User: How does this antibody Fv sit on its target, an acyl carrier protein from unclassified Spirochaetota?

Target: MFMNEIKARVKRIIANQLEVEEDMLSDDATLFKDLGADSIDTVELVIAFEVEFDIEIPEEEAEKLYSLKDIYSYVNSRIAGK

Starting design: VH: QVQLQESGPGLVKPSETLSLTCTVSGGSIRDSKYLWGWIRQPPGKGLEWIGSILGGRTVGYNPSLKSRVTISVDTSKNQFSLKMNSMTAADTAVYYCARADIIRRRQLRRKSVNIIAYWGQGTLVTVSS VL: QSALTQPPSVSGAPGQRVAISCTGSSANIGGGYSVHWYQQLPRTAPKLLIYGDSKRASGVPDRFSGSQSGTSASLVITGLQPEDEADYFCQSLDNDLRLGVFGTGTKVTVL

Here is the predicted structure of the unmutated complex.
């Protein structure tokens, strides 16, 4: 799966779950500060990424996913390792 | 309907570790639509969240307790547990397990989360030497 | 920990109206997190009464109503009855604490 496909699917999930417009989803946008995610939102997003990409995200790795680019990089590395 | 029941010791010595288990019936703790958590109430006092999980993942711990609290899940037994280290007399309380609901999708303006519709009956834990 | 502030007690005669305030902050009620209310009868677990600021839980009589404005919320009991004598707690998510935060509790006494 190519990076542009990963970005598109991640953005769709975030926009839907946080009810934000996709134009707010720059690579540097942070889930908490920029997008207004709360702690429940973050856990729901992690679960949605696991389902969407058929991956498991350990809790210690999930804690490091602050921005869109963190998520893209992580998902790309996990798909590549499959 | 969903029922929650606490089990564990009613008496704990100072400095020792509390271990409580919540057994859930009539629903699944794997259901990622629901929060599962621990709440306590010191005698004659108010209610305090300890921590919660969603889909087997920790959502958060009370910052004042975080260094000594762990919540864990056993999906095969449909149970979740509280472990709290270094107990003191100040930790004497009734401990409840609970399921909280999330109805955020109705909103474009306000989020309805942590709606605690299901409470265990509570278990008194006394910390005494 | 931060708590939502409630009056320690309120009282009324049967048939009267009582109101319980719940004061929070921009991290919780004022941050867009709905307020939930619980009734606790003596020696029992709390019971959900109102959720989503104003929605009654199943089986709750319409003499119980909730409202929210700014960083505060209110629970109103009209037609006060003896069985309404209980402790009442408000609750909201607090995003700074990443947890539900409860109010300090209000004892309702029916005279």
């Amino acid at each position: 799966m190519f990076m542009n496909e990963i970005k598109a699917r991640v953005k769709r999930i975030i926009a839907n779950q946080l009810e934000v417009e996709e134009d707010m989803l720059s690579d540097d946008a942070t889930l908490f500060k920029d997008l207004g995610a709360d702690s429940i939102d973050t856990v729901e997003l992690v679960i949605a990424f696991e389902v969407e990409f058929d991956i498991e995200i350990p809790e210690e790795e999930a804690e490091k996913l602050y921005s869109l680019k963190d998520i893209y990089s992580y998902v790309n590395s996990r798909i590549a390792g499959k | 309907q969903v029922q929650l029941q606490e089990s564990g010791p009613g008496l704990v010595k100072p400095s020792e570790t509390l271990s409580l288990t919540c057994t859930v019936s009539g629903g699944s703790i794997r259901d990622s639509k629901y929060l599962w958590g621990w709440i306590r109430q010191p005698p004659g006092k108010g209610l305090e969240w300890i921590g919660s999980i969603l889909g087997g993942r920790t959502v958060g711990y009370n910052p004042s307790l975080k260094s000594r609290v762990t919540i864990s899940v056993d999906t095969s037994k449909n149970q979740f547990s509280l472990k709290m280290n270094s107990m003191t007399a100040a930790d004497t309380a009734v401990y409840y397990c609970a399921r909280a609901d999330i109805i955020r999708r109705r909103q474009l303006r306000r989020k309805s989360v942590n709606i605690i519709a299901y409470w265990g009956q509570g278990t008194l834990v006394t910390v005494s030497s | 920990q931060s708590a939502l502030t409630q009056p320690p007690s309120v009282s009324g005669a049967p048939g009267q109206r009582v109101a319980i305030s719940c004061t929070g902050s921009s991290a919780n009620i004022g941050g867009g997190y709905s307020v939930h209310w619980y009734q606790q009868l003596p020696r029992t677990a709390p019971k959900l009464l109102i959720y989503g600021d104003s929605k009654r839980a199943s089986g709750v009589p319409d003499r119980f109503s909730g409202s929210q404005s700014g960083t505060s919320a209110s629970l109103v009991i009209t037609g006060l009855q003896p069985e309404d004598e209980a402790d009442y707690f408000c609750q909201s998510l607090d995003n700074d604490l990443r947890l539900g935060v409860f109010g300090t509790g209000t004892k309702v006494t029916v005279l």

Advisor: It covers a mostly helical patch. Numbering is sequential along each chain; binder residues are marked heavy or light, and unmarked residues are the target's. Heavy L35, V59 and V113 surround target I40, while heavy L54 lies against V43 and E44. Heavy R57 stretches across V43, V46 and I47, salt-bridging E50 and hydrogen-bonding to the I57 backbone. Heavy K111 pairs with D38 and D41. Light Y33, L93 and N95 gather at target D38, and light R98 rests on F32 and S39.

All structures and binding outcomes here are computed estimates, not measurements.

User: What does heavy L54→I/heavy Q107→E/light R98→I do?

Advisor: This mutant is predicted to be damaging, so the start remains the baseline, the best design so far. It alters the side chains meeting V43, E44, F32 and S39, plus a CDR-H3 residue without steady contacts. No reliable pose emerges, and no single substitution can be blamed.

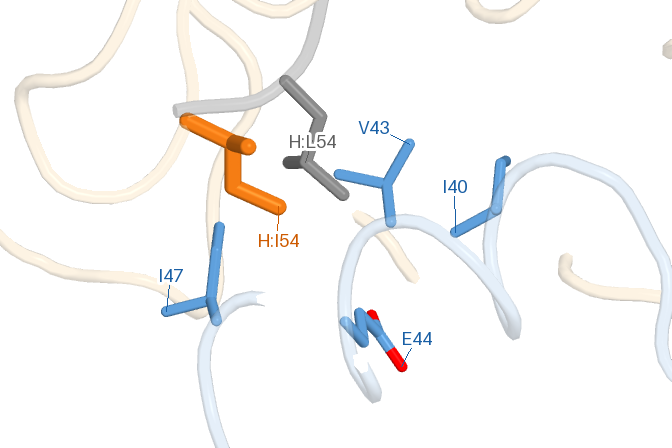
Heavy L54→I near target I40, V43, E44 and I47, with the old side chain gray, the new one orange and target residues blue. The close-ups each come from a single predicted structure, whose polar contacts are dashed; the description keeps to bonds found in a majority of the models.

User: And heavy L54→F alone, in CDR-H2?

Advisor: It is predicted to be damaging. A rigid ring may fit poorly where leucine meets V43 and E44, though the mutant's placement is too uncertain to tell.

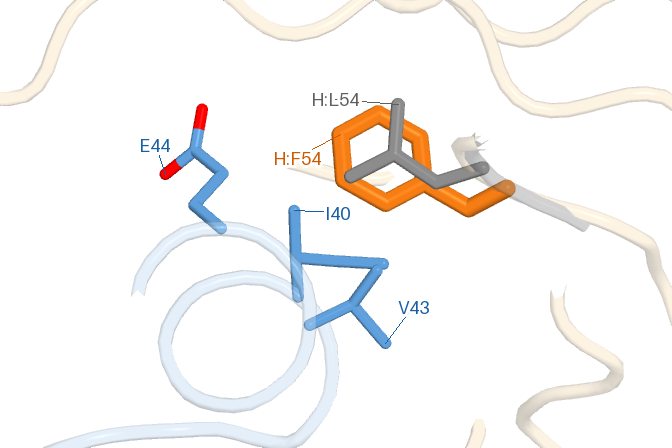
Heavy L54→F beside target I40, V43 and E44.

User: What about heavy G55→F/heavy V59→W/light L93→A?

Advisor: Together they are predicted to be damaging. Large rings replace a glycine grazing I47 and a valine against S39 and I40, while the leucine at D38 is shortened. Crowding or lost packing is plausible, but there is no dependable pose to decide between them.

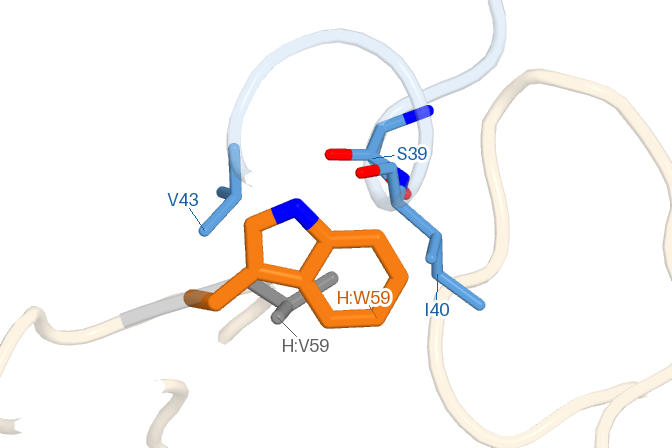
Heavy V59→W, laid onto the earlier design's pose, with target S39, I40 and V43.

User: How does heavy I102→W in CDR-H3 fare?

Advisor: The prediction is that it is damaging. Isoleucine only brushes I40 and E44, but that need not mean there is room for tryptophan, whose contacts cannot be assigned with confidence.

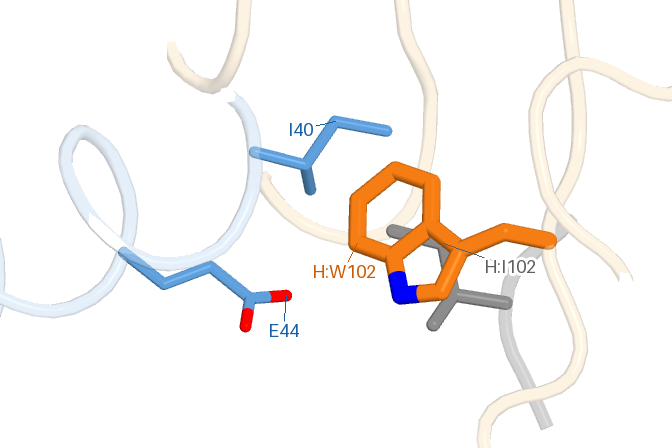
Heavy I102→W near target I40 and E44.

User: And heavy V113→R, in the same loop?

Advisor: This is predicted to be advantageous and becomes the baseline. Arginine keeps valine's packing against I40 and adds salt bridges to D38 and D41. Its hydrocarbon stem and positive tip probably suit a spot where a hydrophobic residue sits between acids.

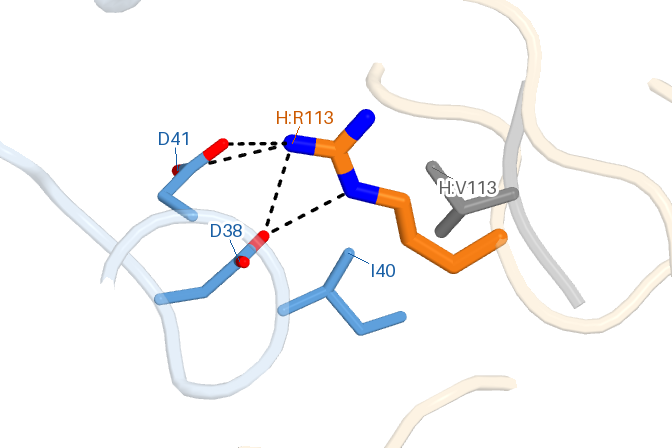
Heavy V113→R with target D38, I40 and D41.

User: What happens with light L93→E in CDR-L3?

Advisor: It is predicted to be damaging. Leucine skims D38 in this baseline, whereas glutamate makes no lasting contact. Heavy R105 gains a salt bridge to D41, but heavy K111 lets go of G36 and D38, and heavy R106 leaves E19. Negative charge near D38 likely disturbs this network.

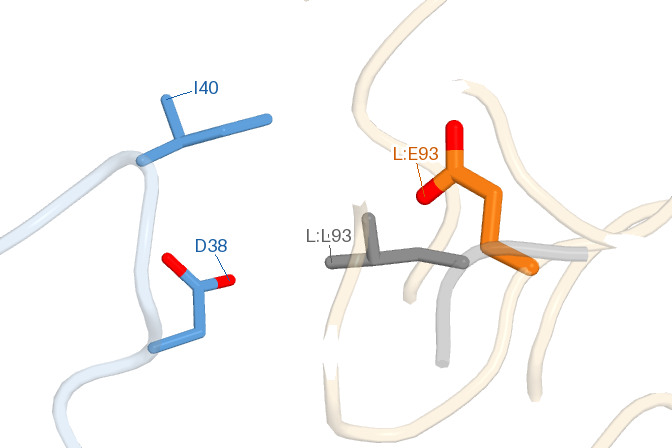
Light L93→E near target D38 and I40.

User: What about heavy N114→F in CDR-H3?

Advisor: That substitution is predicted to be damaging. The ring settles against I40, which asparagine hardly reaches, and new salt bridges join heavy R105 to D41 and heavy R113 to E44. However, heavy K111 loses G36 and D38, and heavy L54 loses E44, which may outweigh the gains.

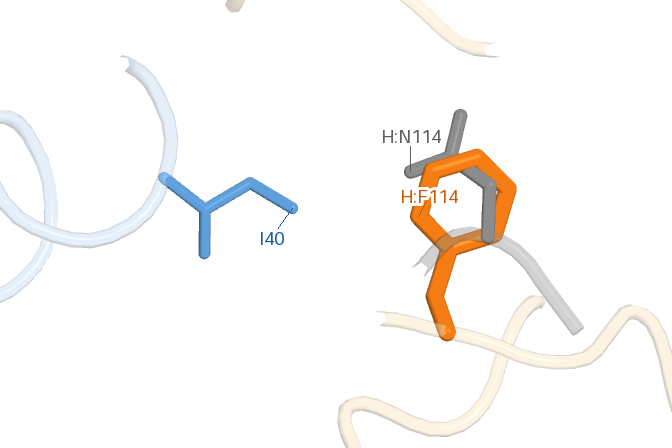
Heavy N114→F beside target I40.

User: And light R98→K in CDR-L3?

Advisor: Lysine is predicted to be advantageous and joins heavy V113→R in the baseline. Old and new side chains are both positive and both lie against S39, so the contacts do not explain the gain.

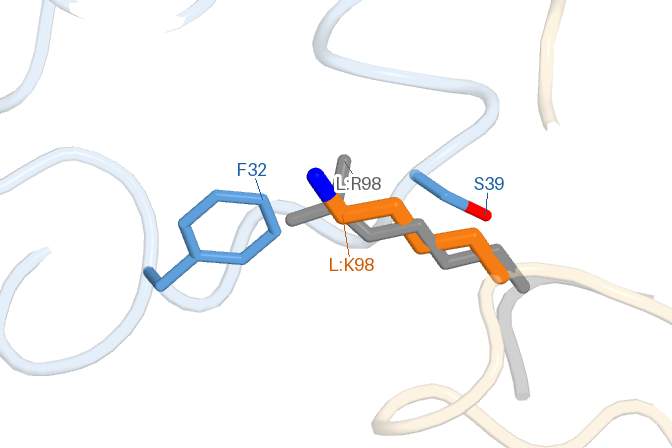
Light R98→K with target F32 and S39.

User: What does heavy S32→N/heavy R57→Y/light Y33→R do?

Advisor: It is predicted to be severely damaging, and yields no trustworthy pose. The serine only grazes E44, but tyrosine cannot reproduce heavy R57's salt bridge to E50, and the light-chain ring against D38 is gone. Disturbing both ends of the interface may be the cause, though the individual effects cannot be separated.

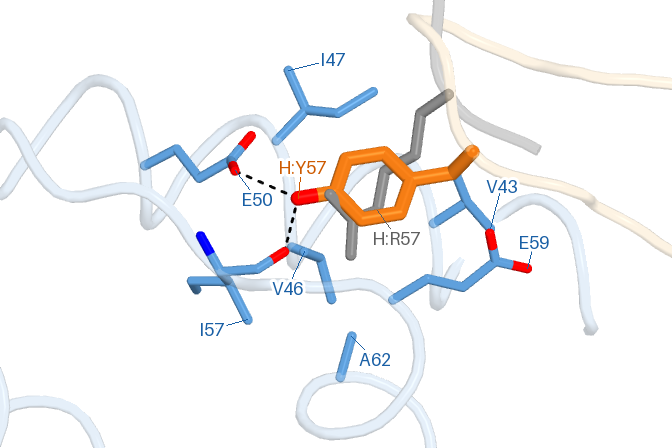
Heavy R57→Y among target V43, V46, I47, E50 and I57.

User: How about heavy L54→T/heavy N114→L/light N95→F?

Advisor: This combination is predicted to be strongly damaging. Threonine gives up the packing on V43 and E44, merely skimming V43 and I47, while the new leucine reaches I40. Phenylalanine spreads over F32, G36, A37 and D38 but lacks asparagine's hydrogen bond to the S39 backbone. Heavy K111 also loses its D38 salt bridge. Added packing apparently fails to offset these losses.

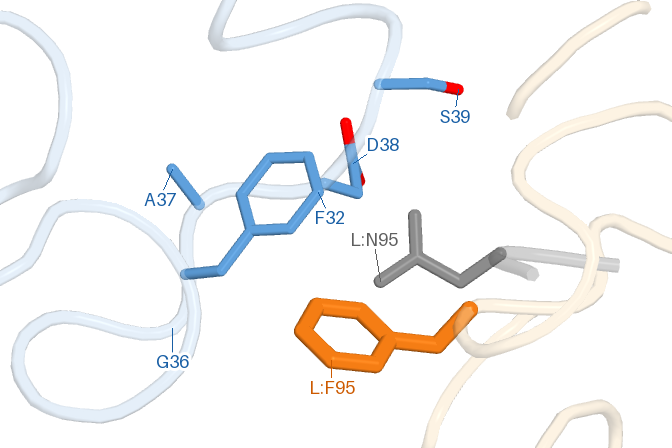
Light N95→F with target F32, G36, A37, D38 and S39.

User: And heavy L54→I/heavy I103→E/heavy R104→S?

Advisor: The trio is predicted to be advantageous, and all three enter the baseline. Packing at heavy position 54 shifts from V43 and E44 to I40. In CDR-H3, heavy position 103 has no steady contact before or after, and serine trades an E44 salt bridge for a faint touch on E19. Light L93 now meets I40 and light Y33 hydrogen-bonds to D38, while heavy V59 eases off S39. A better fit around I40 and D38 may be responsible, but no substitution earns the credit alone; heavy L54→I also appears in an earlier damaging combination.

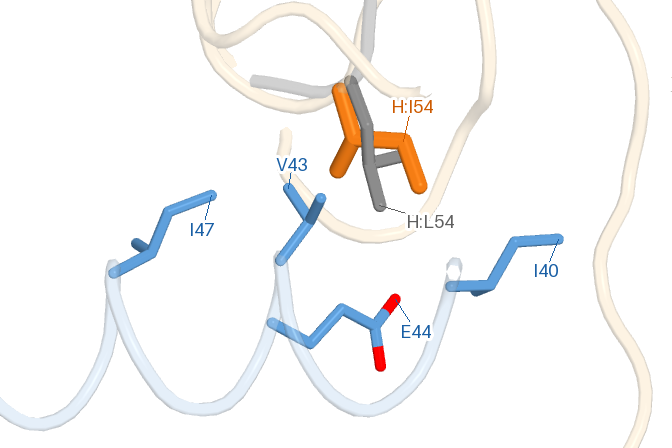
Heavy L54→I beside target I40, V43, E44 and I47.

User: What about heavy K111→R in CDR-H3?

Advisor: It is predicted to be tolerated, with essentially no change, so the baseline keeps lysine. Arginine retains the salt bridges to D38 and D41 but drops the hydrogen bond to the G36 backbone, suggesting that charge matters most here.

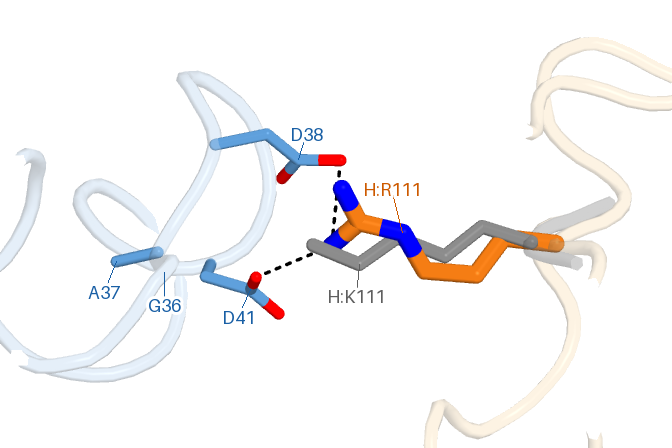
Heavy K111→R with target G36, A37, D38 and D41.

User: How does light Y33→V in CDR-L1 fare?

Advisor: Valine is predicted to be highly damaging. Tyrosine both leans on D38 and hydrogen-bonds to it, whereas valine, short and without a hydroxyl, holds no steady contact. Light L93 also shifts from I40 to D38.

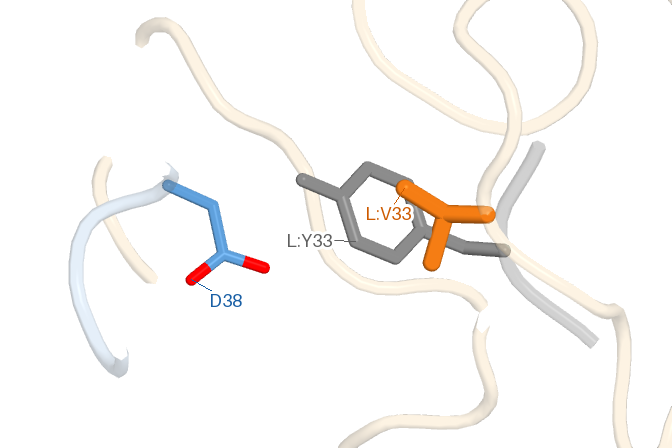
Light Y33→V near target D38.

User: And heavy G55→H/heavy V59→A/light N95→V?

Advisor: These are predicted to be severely damaging together. Histidine adds packing on V43 and I47, and alanine's backbone hydrogen-bonds to S39. Yet the new valine loses asparagine's bond to the S39 backbone and scarcely reaches D38. Heavy I54 and light L93 both leave I40, and heavy R57 leaves V46, so the local gains seem to cost the wider fit.

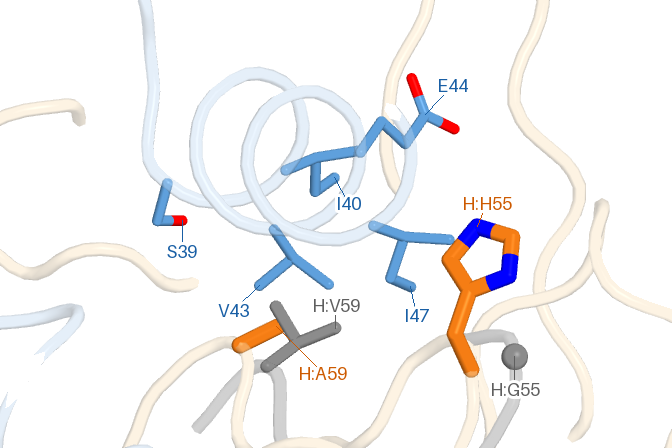
Heavy G55→H/heavy V59→A with target S39, I40, V43, E44 and I47.

User: What does heavy I54→F do?

Advisor: It is predicted to be strongly damaging. The ring keeps I40 and adds V43 and E44, and heavy T58 gains hydrogen bonding to E59, while light L93 loses I40. These contacts hardly explain so large a drop, but phenylalanine fares poorly here on two baselines, suggesting an unsuitable shape.

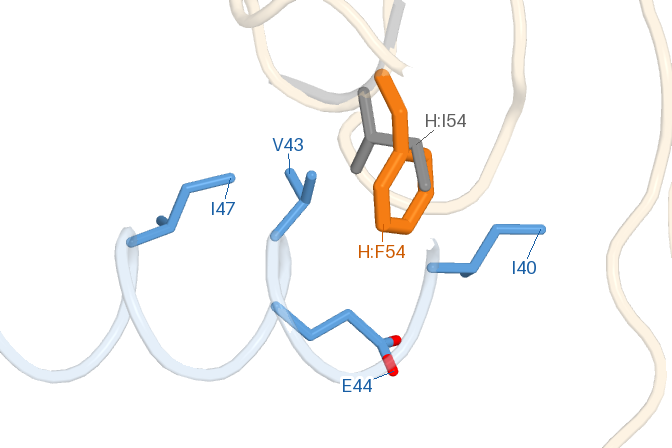
Heavy I54→F among target I40, V43, E44 and I47.

User: What about heavy R57→F in CDR-H2?

Advisor: This mutant is predicted to be damaging. Phenylalanine still covers V43, V46 and I47 and also lies against E50 and E59, but it forms neither the E50 salt bridge nor the I57 backbone hydrogen bond. Arginine's charged tip therefore seems to matter beyond its packing.

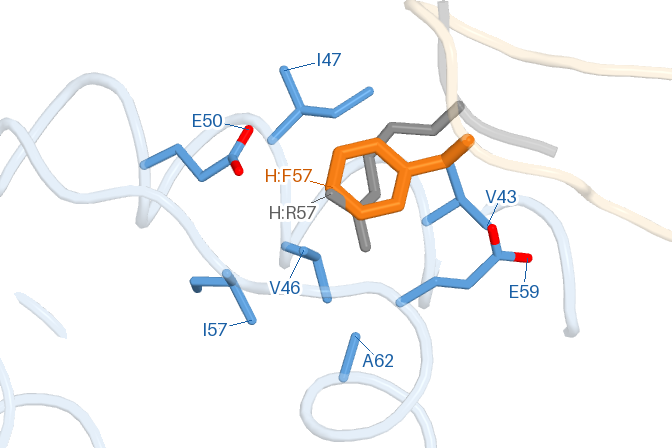
Heavy R57→F with target V43, V46, I47, E50, I57 and E59.

User: And light Y33→A?

Advisor: Alanine is predicted to be very damaging. The packing and hydrogen bond at D38 vanish. Although heavy V59 gains I40 and V43, heavy L35 and light L93 slip off I40, and heavy R57 off I47. Taken with the valine mutant, this suggests that tyrosine also helps position its neighbours.

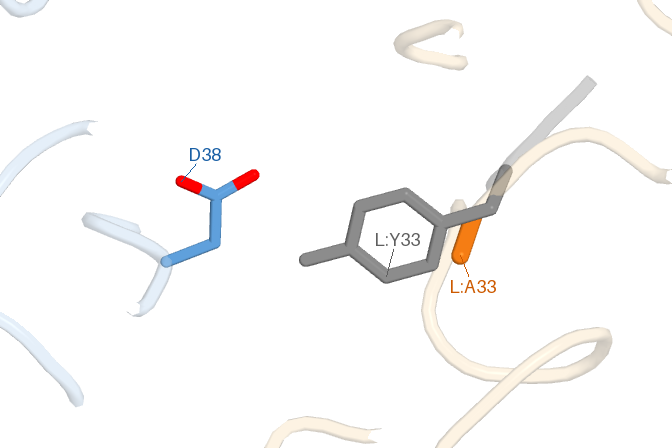
Light Y33→A beside target D38.

User: Which design comes out best overall?

Advisor: The one carrying heavy L54→I/heavy I103→E/heavy R104→S/heavy V113→R/light R98→K. It is predicted to bind far better than the start, with moderate confidence in the modelled interface.

Final design: VH: QVQLQESGPGLVKPSETLSLTCTVSGGSIRDSKYLWGWIRQPPGKGLEWIGSIIGGRTVGYNPSLKSRVTISVDTSKNQFSLKMNSMTAADTAVYYCARADIESRRQLRRKSRNIIAYWGQGTLVTVSS VL: QSALTQPPSVSGAPGQRVAISCTGSSANIGGGYSVHWYQQLPRTAPKLLIYGDSKRASGVPDRFSGSQSGTSASLVITGLQPEDEADYFCQSLDNDLKLGVFGTGTKVTVL

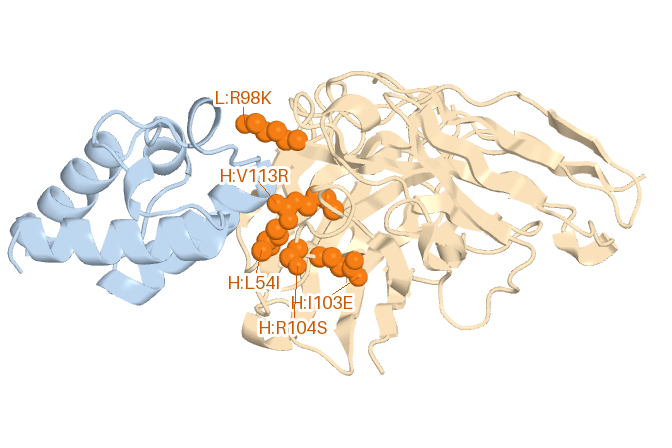
The whole final complex, with the target pale blue, the binder pale orange and side chains that differ from the start as orange spheres.

User: So what does this target want from a binder?

Advisor: The predictions favor hydrophobic packing around I40, with positive or hydrogen-bonding partners for the acids nearby. Aliphatic heavy L35, heavy I54, heavy I102 and light L93 enclose I40. Target D38 and D41 suit long positive side chains: arginine at heavy 113, and lysine or arginine at heavy 111. Light Y33 offers D38 a ring and a hydroxyl, light N95 hydrogen-bonds to the S39 backbone, and lysine is preferred to arginine at light 98. Farther along the helix, heavy R57 combines packing over V43, V46 and I47 with a salt bridge to E50.

They disfavor small replacements for light Y33, an acid at light 93, and aromatic rings at heavy 54, 57, 102 or 114. Extra packing is not enough on this surface, particularly when it displaces existing salt bridges and hydrogen bonds.